The target is uridylate kinase from a Parcubacteria group bacterium, an enzyme that converts UMP to UDP. Its sequence is: MFYNRILLKLSGGLFSGEDGSGLNFSAIAKIADEIIAAKNSGIEITVVNGAGNIFRGRNRPPTFDRIAADQIGFMAGIPNSLALLEILNGNGVDTRLMSAFEIPGIARKFDPFKARKLLQEGKIIICAGGTGEAFFTHDTAAVLRALEIKADALFKATDVDGVYSEDPEVNPTAKRYDTLSYDEAIAKNLRILDQTAFTLAGENALPIVVFKWAPDSLSRVLKNPSLGTIIS

The binder is a nanobody, numbered straight along its chain, and it starts as: QVQLQESGGGLVQPGGSLRLSCAASGSGVSMGIAGWYRQVPGKERELVATITRNGSTEFADSARGRFTISRGNAKNTVYLQMNNLKPEDTAVYYCWSFVRGDYISLTWGQGTQVTVSS

Co-folded model of the target and the binder:
Amino acid sequence: MFYNRILLKLSGGLFSGEDGSGLNFSAIAKIADEIIAAKNSGIEITVVNGAGNIFRGRNRPPTFDRIAADQIGFMAGIPNSLALLEILNGNGVDTRLMSAFEIPGIARKFDPFKARKLLQEGKIIICAGGTGEAFFTHDTAAVLRALEIKADALFKATDVDGVYSEDPEVNPTAKRYDTLSYDEAIAKNLRILDQTAFTLAGENALPIVVFKWAPDSLSRVLKNPSLGTIIS
Amino acid sequence: QVQLQESGGGLVQPGGSLRLSCAASGSGVSMGIAGWYRQVPGKERELVATITRNGSTEFADSARGRFTISRGNAKNTVYLQMNNLKPEDTAVYYCWSFVRGDYISLTWGQGTQVTVSS
Repeated sequence: MFYNRILLKLSGGLFSGEDGSGLNFSAIAKIADEIIAAKNSGIEITVVNGAGNIFRGRNRPPTFDRIAADQIGFMAGIPNSLALLEILNGNGVDTRLMSAFEIPGIARKFDPFKARKLLQEGKIIICAGGTGEAFFTHDTAAVLRALEIKADALFKATDVDGVYSEDPEVNPTAKRYDTLSYDEAIAKNLRILDQTAFTLAGENALPIVVFKWAPDSLSRVLKNPSLGTIIS
Repeated sequence: QVQLQESGGGLVQPGGSLRLSCAASGSGVSMGIAGWYRQVPGKERELVATITRNGSTEFADSARGRFTISRGNAKNTVYLQMNNLKPEDTAVYYCWSFVRGDYISLTWGQGTQVTVSS
């Protein structure tokens, strides 16, 4: 096993399945199945999910204050987190929800020391509410939480099977990297995360594994990370 | 507790210069990636400049060529040198950093006012 503890970043779009928006509980059950399979392989897992199935910042009215829009985005991820929490616990996998904001009756505020203890006890942690600060993305939140729990790597589930030298839909001769250094990614403008998230990870030597989300993909990439791109 | 403190704001004539400072306080802390945002009245907040721990920089188009960002890692301080200031640079300037101590935390300053008046 290459990894003992990971943080899994899931886009909000995965939660809508084929519906294109909203909550698709059949799709969320499939997400849970992937997480359960990985958990049963003996690794500690923390999850951060996005909100794009409910709210996409690019679709905001242009008159929206940026702080308000970002707050909507962080709050919009919580329904996804709650749905996943319920499904995982309903399958008998002890899962706990923490949030950047305390939500009385729903989620305690994220505490890195308590999170590490719960992970060591075999619990799954879902981290909601982004960073709690405007101007930082869910990807930045995922990197921060991964560093706080001392994860071995951040696994970013995407629509493509890794990082390419250029857009493969525009140039079919583009090559996928098996490995990519932070320095080379920056020099070539190969943005897989926003600049802040990417730099935070690099400055703190957090490996990122970018992989395509598909049935059984998480279990496979955990055993063979070159099925995606390893950035380190 | 880690805190960021801005200084160096004030009133300046068009074409003038100001140097903003942002210092991290706290025992055993170091600044990682850091940057400056500004809130121009009536507009969205915007990123002005960022600087990595090793000194690599990026700038918003509005600041490129007129502003420079630097850091003194021994002093846990980041500087924004603003030259050829224009009335549209009037804003509250906020620094931020991911500060490493016992663990990494995202820290903001309280902001410093820059006013460019004719």

The target's site combines a loop carrying E133, F135 and F136 with helices that present L144, L147 and the stretch from Q195 to N204. The nanobody's framework and CDR3 meet the loop, while CDR1 and CDR2 lie along that helical stretch. Every structure and every change in binding here is computed, and none is measured.

## Design 1: T52R

We begin in CDR2 with T52R, which ranks worse than the starting design. The threonine rests against the target's T199, and with arginine the model finds no reliable placement for the nanobody. A long, charged side chain may simply lack room here.

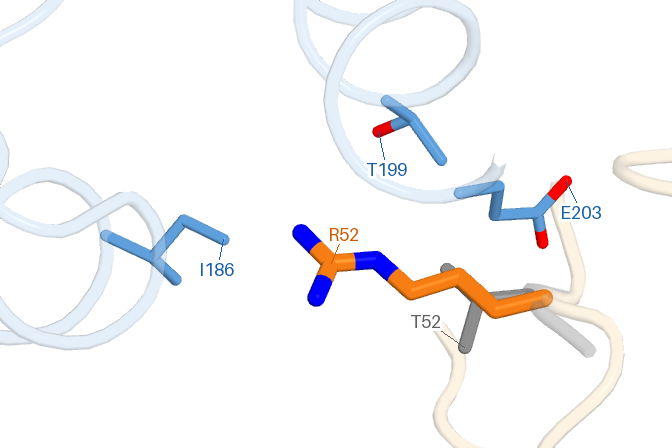
T52R near the target's I186, T199 and E203, with the old side chain gray, the new one orange and target residues blue. These views use one predicted model apiece and draw its polar contacts as dashes; the discussion ignores those that don't recur across predictions.

## Design 2: T50I and E58Y

Two CDR2 substitutions, T50I and E58Y, leave the ranking about level. T50 has no lasting contact, whereas isoleucine reaches the target's Q195, T196 and T199. Tyrosine lies against Q195, as glutamate did. Elsewhere, the binder's E44 gains a salt bridge to the target's R66, but I33 loses its backbone hydrogen bond to the target's E203. Gains and losses may cancel, and we keep the starting design.

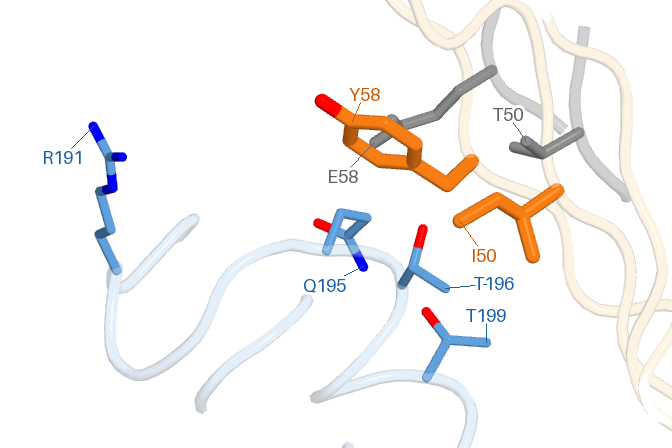
T50I and E58Y with the target's R191, Q195, T196 and T199.

## Design 3: E58D and L106F

Pairing E58D with L106F in CDR3 gives far worse predicted binding. Aspartate shortens the side chain that meets the target's Q195, and phenylalanine enlarges the one nestled against E133 and F136. The resulting pose is uncertain, so we cannot tell which matters.

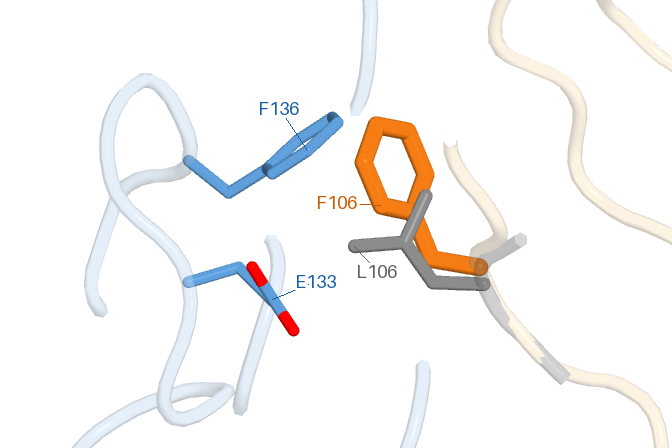
L106F laid onto the earlier pose, beside the target's E133 and F136.

## Design 4: Y103F and L106F

With Y103F and L106F, both in CDR3, the design ranks far worse and has no dependable pose. The first removes only a hydroxyl from the ring touching the target's F113. The second recurs from the previous design, suggesting that a rigid ring fits poorly where leucine meets F136.

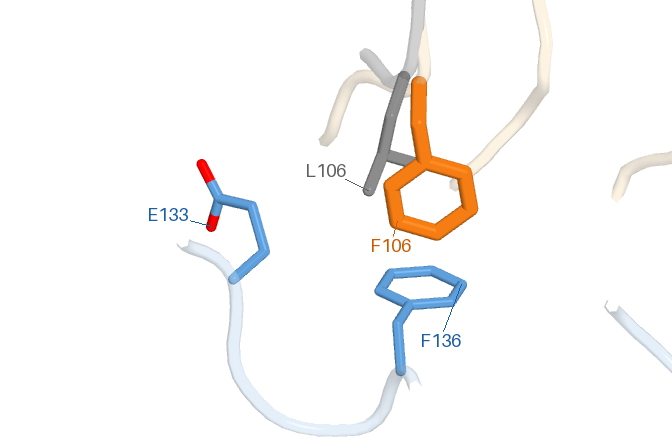
L106F superimposed on the earlier pose, with the target's E133 and F136.

## Design 5: G32W and T52N

G32W in CDR1, together with T52N, comes out far behind in the prediction. Glycine only grazes the target's E203, and tryptophan adds great bulk there, while asparagine puts a polar amide beside T199. Crowding along the helix is plausible, but the model offers no trustworthy complex to check.

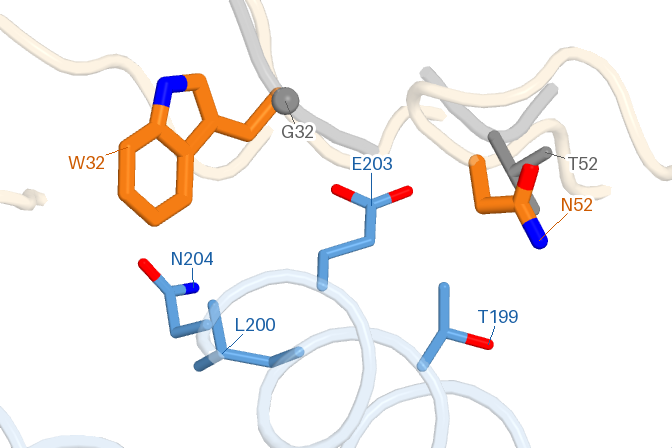
T52N and G32W near the target's T199, L200, E203 and N204.

## Design 6: R53N and R100P

The combination of R53N in CDR2 and R100P in CDR3 is much less likely to bind, by the model. R53 lies against the target's E203 and shares a backbone hydrogen bond with it, while R100 hydrogen-bonds to N204. Asparagine has less reach, and proline cannot donate a hydrogen bond. Either could explain why the pose becomes uncertain.

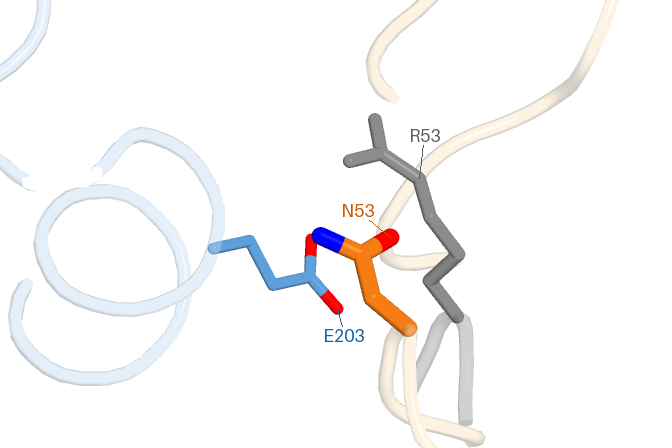
R53N set onto the earlier pose, next to the target's E203.

## Design 7: T52A

T52A, on its own, ranks better. Where threonine pressed against the target's T199, alanine just brushes T199 and E203. Read alongside the arginine and asparagine variants, this suggests a tight spot where a small side chain lets its neighbours settle. T52A enters the working design.

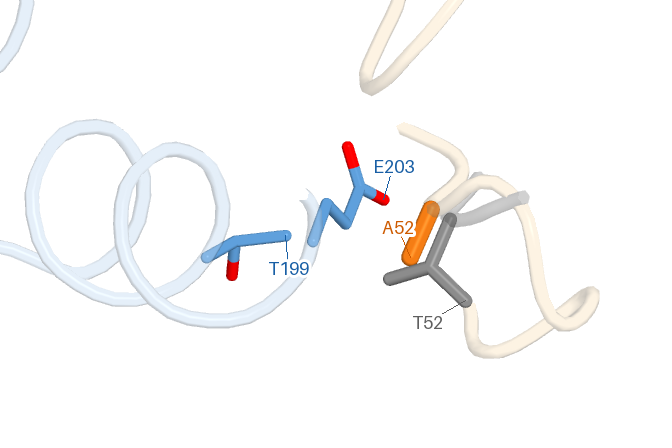
T52A beside the target's T199 and E203.

## Design 8: I33V and Y103F

Adding I33V in CDR1 and Y103F yields a design predicted to bind worse. Valine keeps the backbone hydrogen bond to the target's E203 and touches T199, L200 and E203, but gives up T196. The binder's R53 also stops resting against E203. Phenylalanine keeps the target's F113 and adds P112. The lost contacts may outweigh the new ones, though neither substitution is isolated.

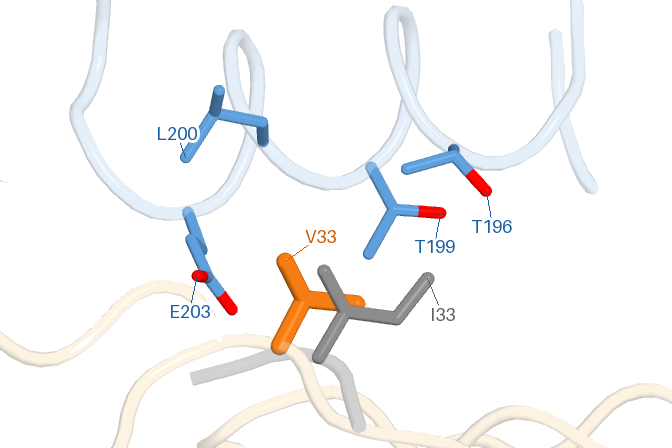
I33V with the target's T196, T199, L200 and E203.

## Design 9: E58D and L106G

E58D with L106G falls far behind the working design in the prediction, and the docking is unresolved. Glycine removes the whole side chain that covered the target's E133 and F136, which could leave a gap. The shorter acid near Q195 may also contribute.

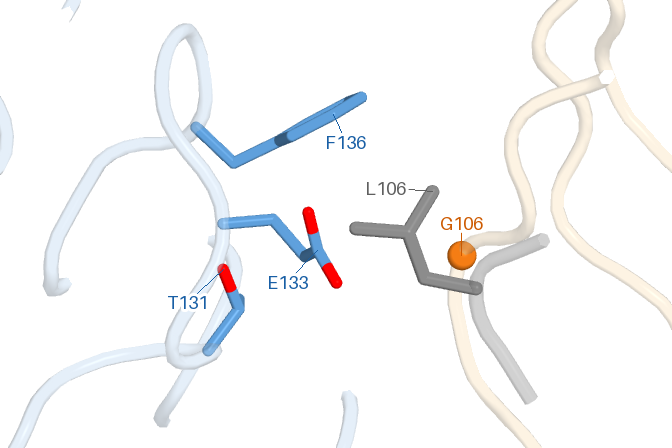
L106G overlaid on the earlier pose, near the target's T131, E133 and F136.

## Design 10: F98Y and L106V

Next come F98Y and L106V in CDR3, and the ranking is far worse. F98 sits among the target's F136, T140, L144 and L200, a largely hydrophobic pocket where a hydroxyl could be costly to bury. Valine has less reach toward F136 than leucine. With no settled pose, both explanations remain inferences.

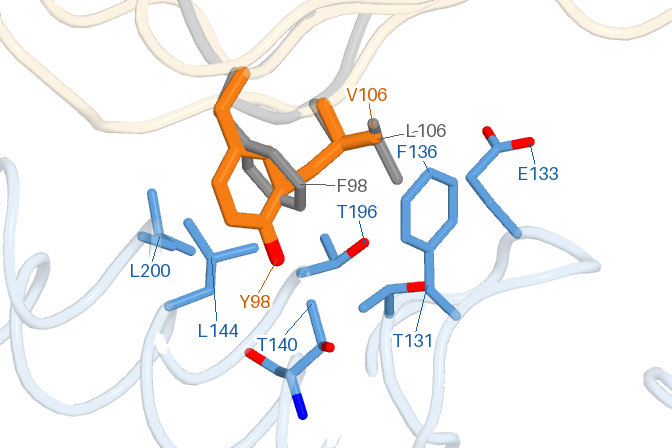
F98Y and L106V laid onto the earlier pose, among target residues including E133, F136, T140, L144 and L200.

## Design 11: E58L and Y103T

E58L and Y103T together are predicted to bind better. Leucine removes a charge and makes only glancing contact with the target's Q195. Threonine trades the tyrosine's contact with F113 for a hydrogen bond to R116, so a small polar group may suit this spot. The binder's R45 loses touch with the target's I67. We cannot divide the credit, and both substitutions join T52A in the working design.

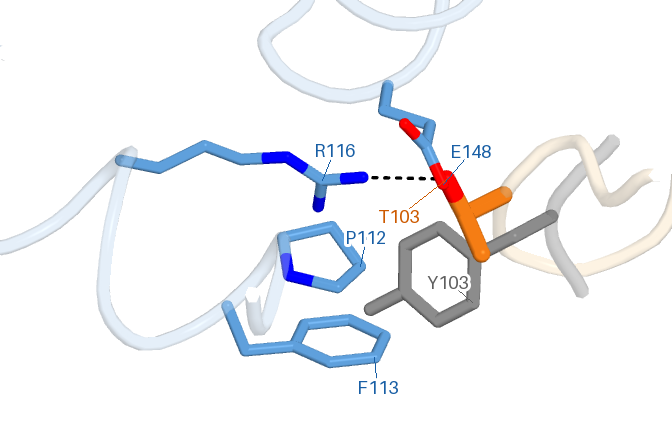
Y103T near the target's P112, F113, R116 and E148.

## Design 12: R100P and I104K

By the model, R100P with I104K in CDR3 makes binding far less likely. Proline again removes the side chain that bonds to the target's N204, and lysine brings a charge to where isoleucine meets L144 and L147. Those leucines probably prefer a hydrophobic partner, but the pose is too uncertain to confirm it.

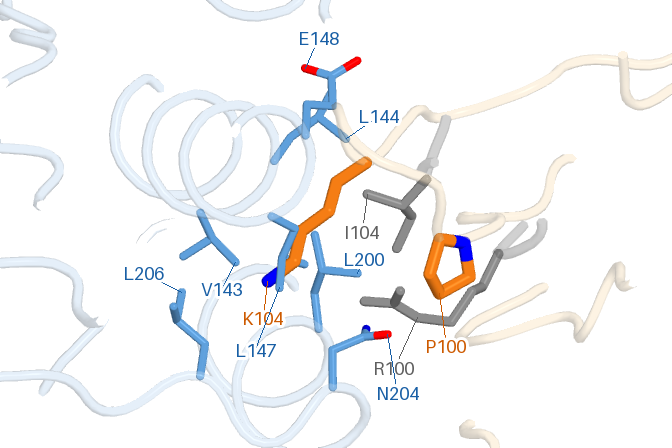
I104K and R100P placed on the earlier pose, among target residues including L144, L147 and N204.

## Design 13: I33V and T103I

The design with I33V and T103I ranks far worse. Valine repeats its earlier pattern: it loses the target's T196, and the binder's R53 no longer leans on E203. Isoleucine touches the target's P112 and F113, but has no hydroxyl for R116. Again, new hydrophobic contact at position 103 does not appear to offset the losses.

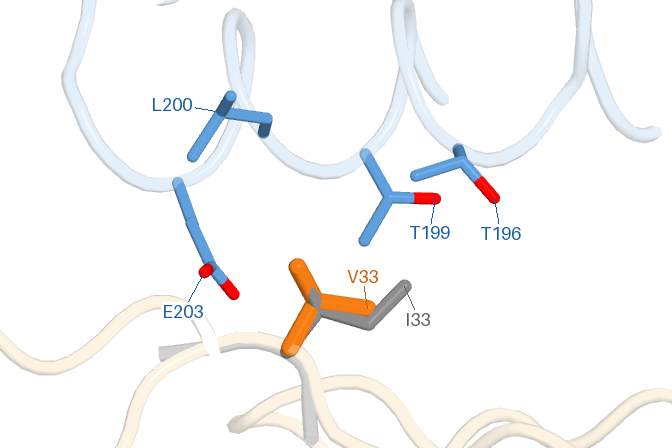
I33V alongside the target's T196, T199, L200 and E203.

## Design 14: T103E and L106P

Predicted binding is far worse with T103E and L106P. Glutamate could in principle pair with the target's R116, as threonine's hydroxyl did, but no credible pose emerges. Proline removes leucine's reach toward E133 and F136 and constrains the backbone, which may distort CDR3.

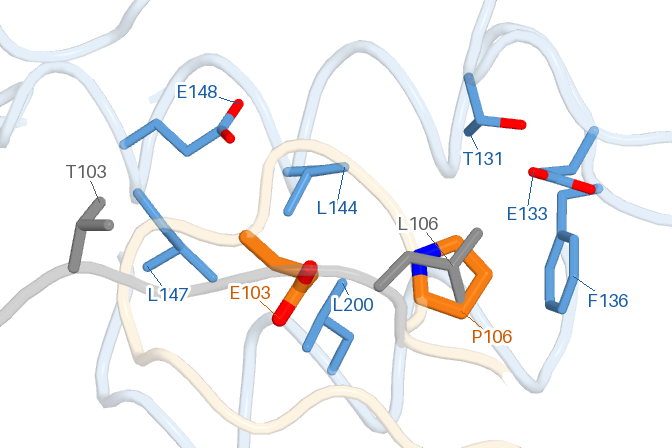
L106P and T103E laid onto the earlier pose, with target residues including E133, F136, L147 and E148.

## Design 15: I33Y and L58Q

I33Y with L58Q comes out ahead in the prediction. Tyrosine keeps isoleucine's contacts with the target's T196 and T199, and the backbone hydrogen bond to E203. Glutamine, like leucine, only skims Q195. Elsewhere, the binder's F98 gains the target's T196, and T103 gains P112. This hints at snugger seating, though the substituted residues' own contacts do not explain the gain. Both are carried forward.

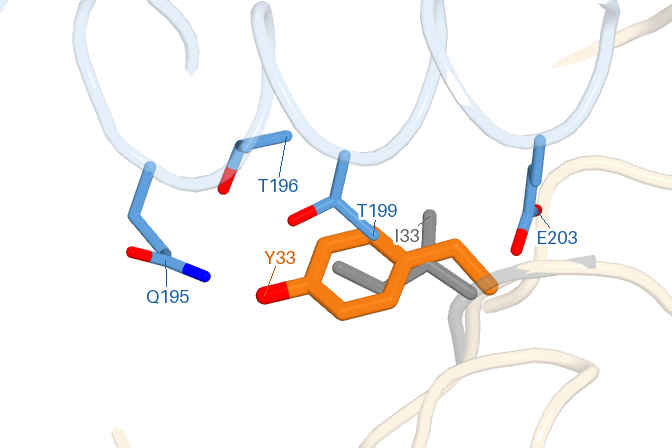
I33Y with the target's Q195, T196, T199 and E203.

## What the target wants

Design 15 is the best overall and ranks far better than the start, with a confidently modelled interface. It carries I33Y, T52A, E58Q and Y103T: QVQLQESGGGLVQPGGSLRLSCAASGSGVSMGYAGWYRQVPGKERELVATIARNGSTQFADSARGRFTISRGNAKNTVYLQMNNLKPEDTAVYYCWSFVRGDTISLTWGQGTQVTVSS

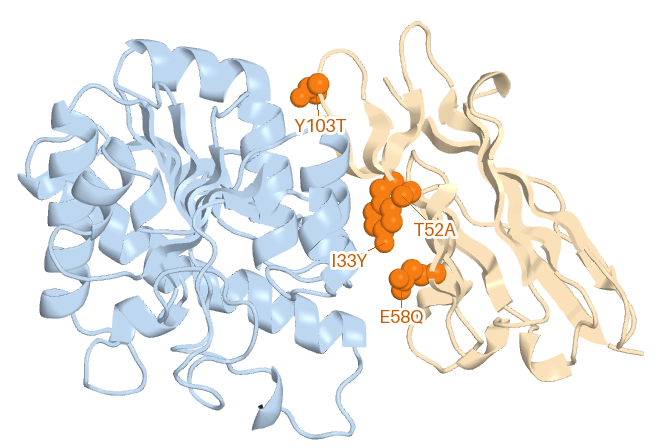
The final complex, with the target pale blue, the binder pale orange and side chains that differ from the start as orange spheres.

The predictions favor a hydrophobic core. The binder's W96, F98, L106 and W108 gather around the target's F136, with F98 also reaching L144 and L200. I104 covers the target's L144 and L147, while framework residues Y37 and R45 meet F135.

Along the target's helix, they favor a residue at binder position 33 large enough to span T196 and T199, a small one at 52, and backbone hydrogen bonds from 33 and 53 to E203. The best-ranked designs have an uncharged residue at 58 and threonine at 103, although that threonine's bond to R116 is absent from the final model.

The predictions argue against arginine at 52. More tentatively, because these substitutions always come in pairs, they argue against valine at 33, proline at 100, added polarity at 98 or 104, and replacing L106. Every design that changes that leucine ranks far worse.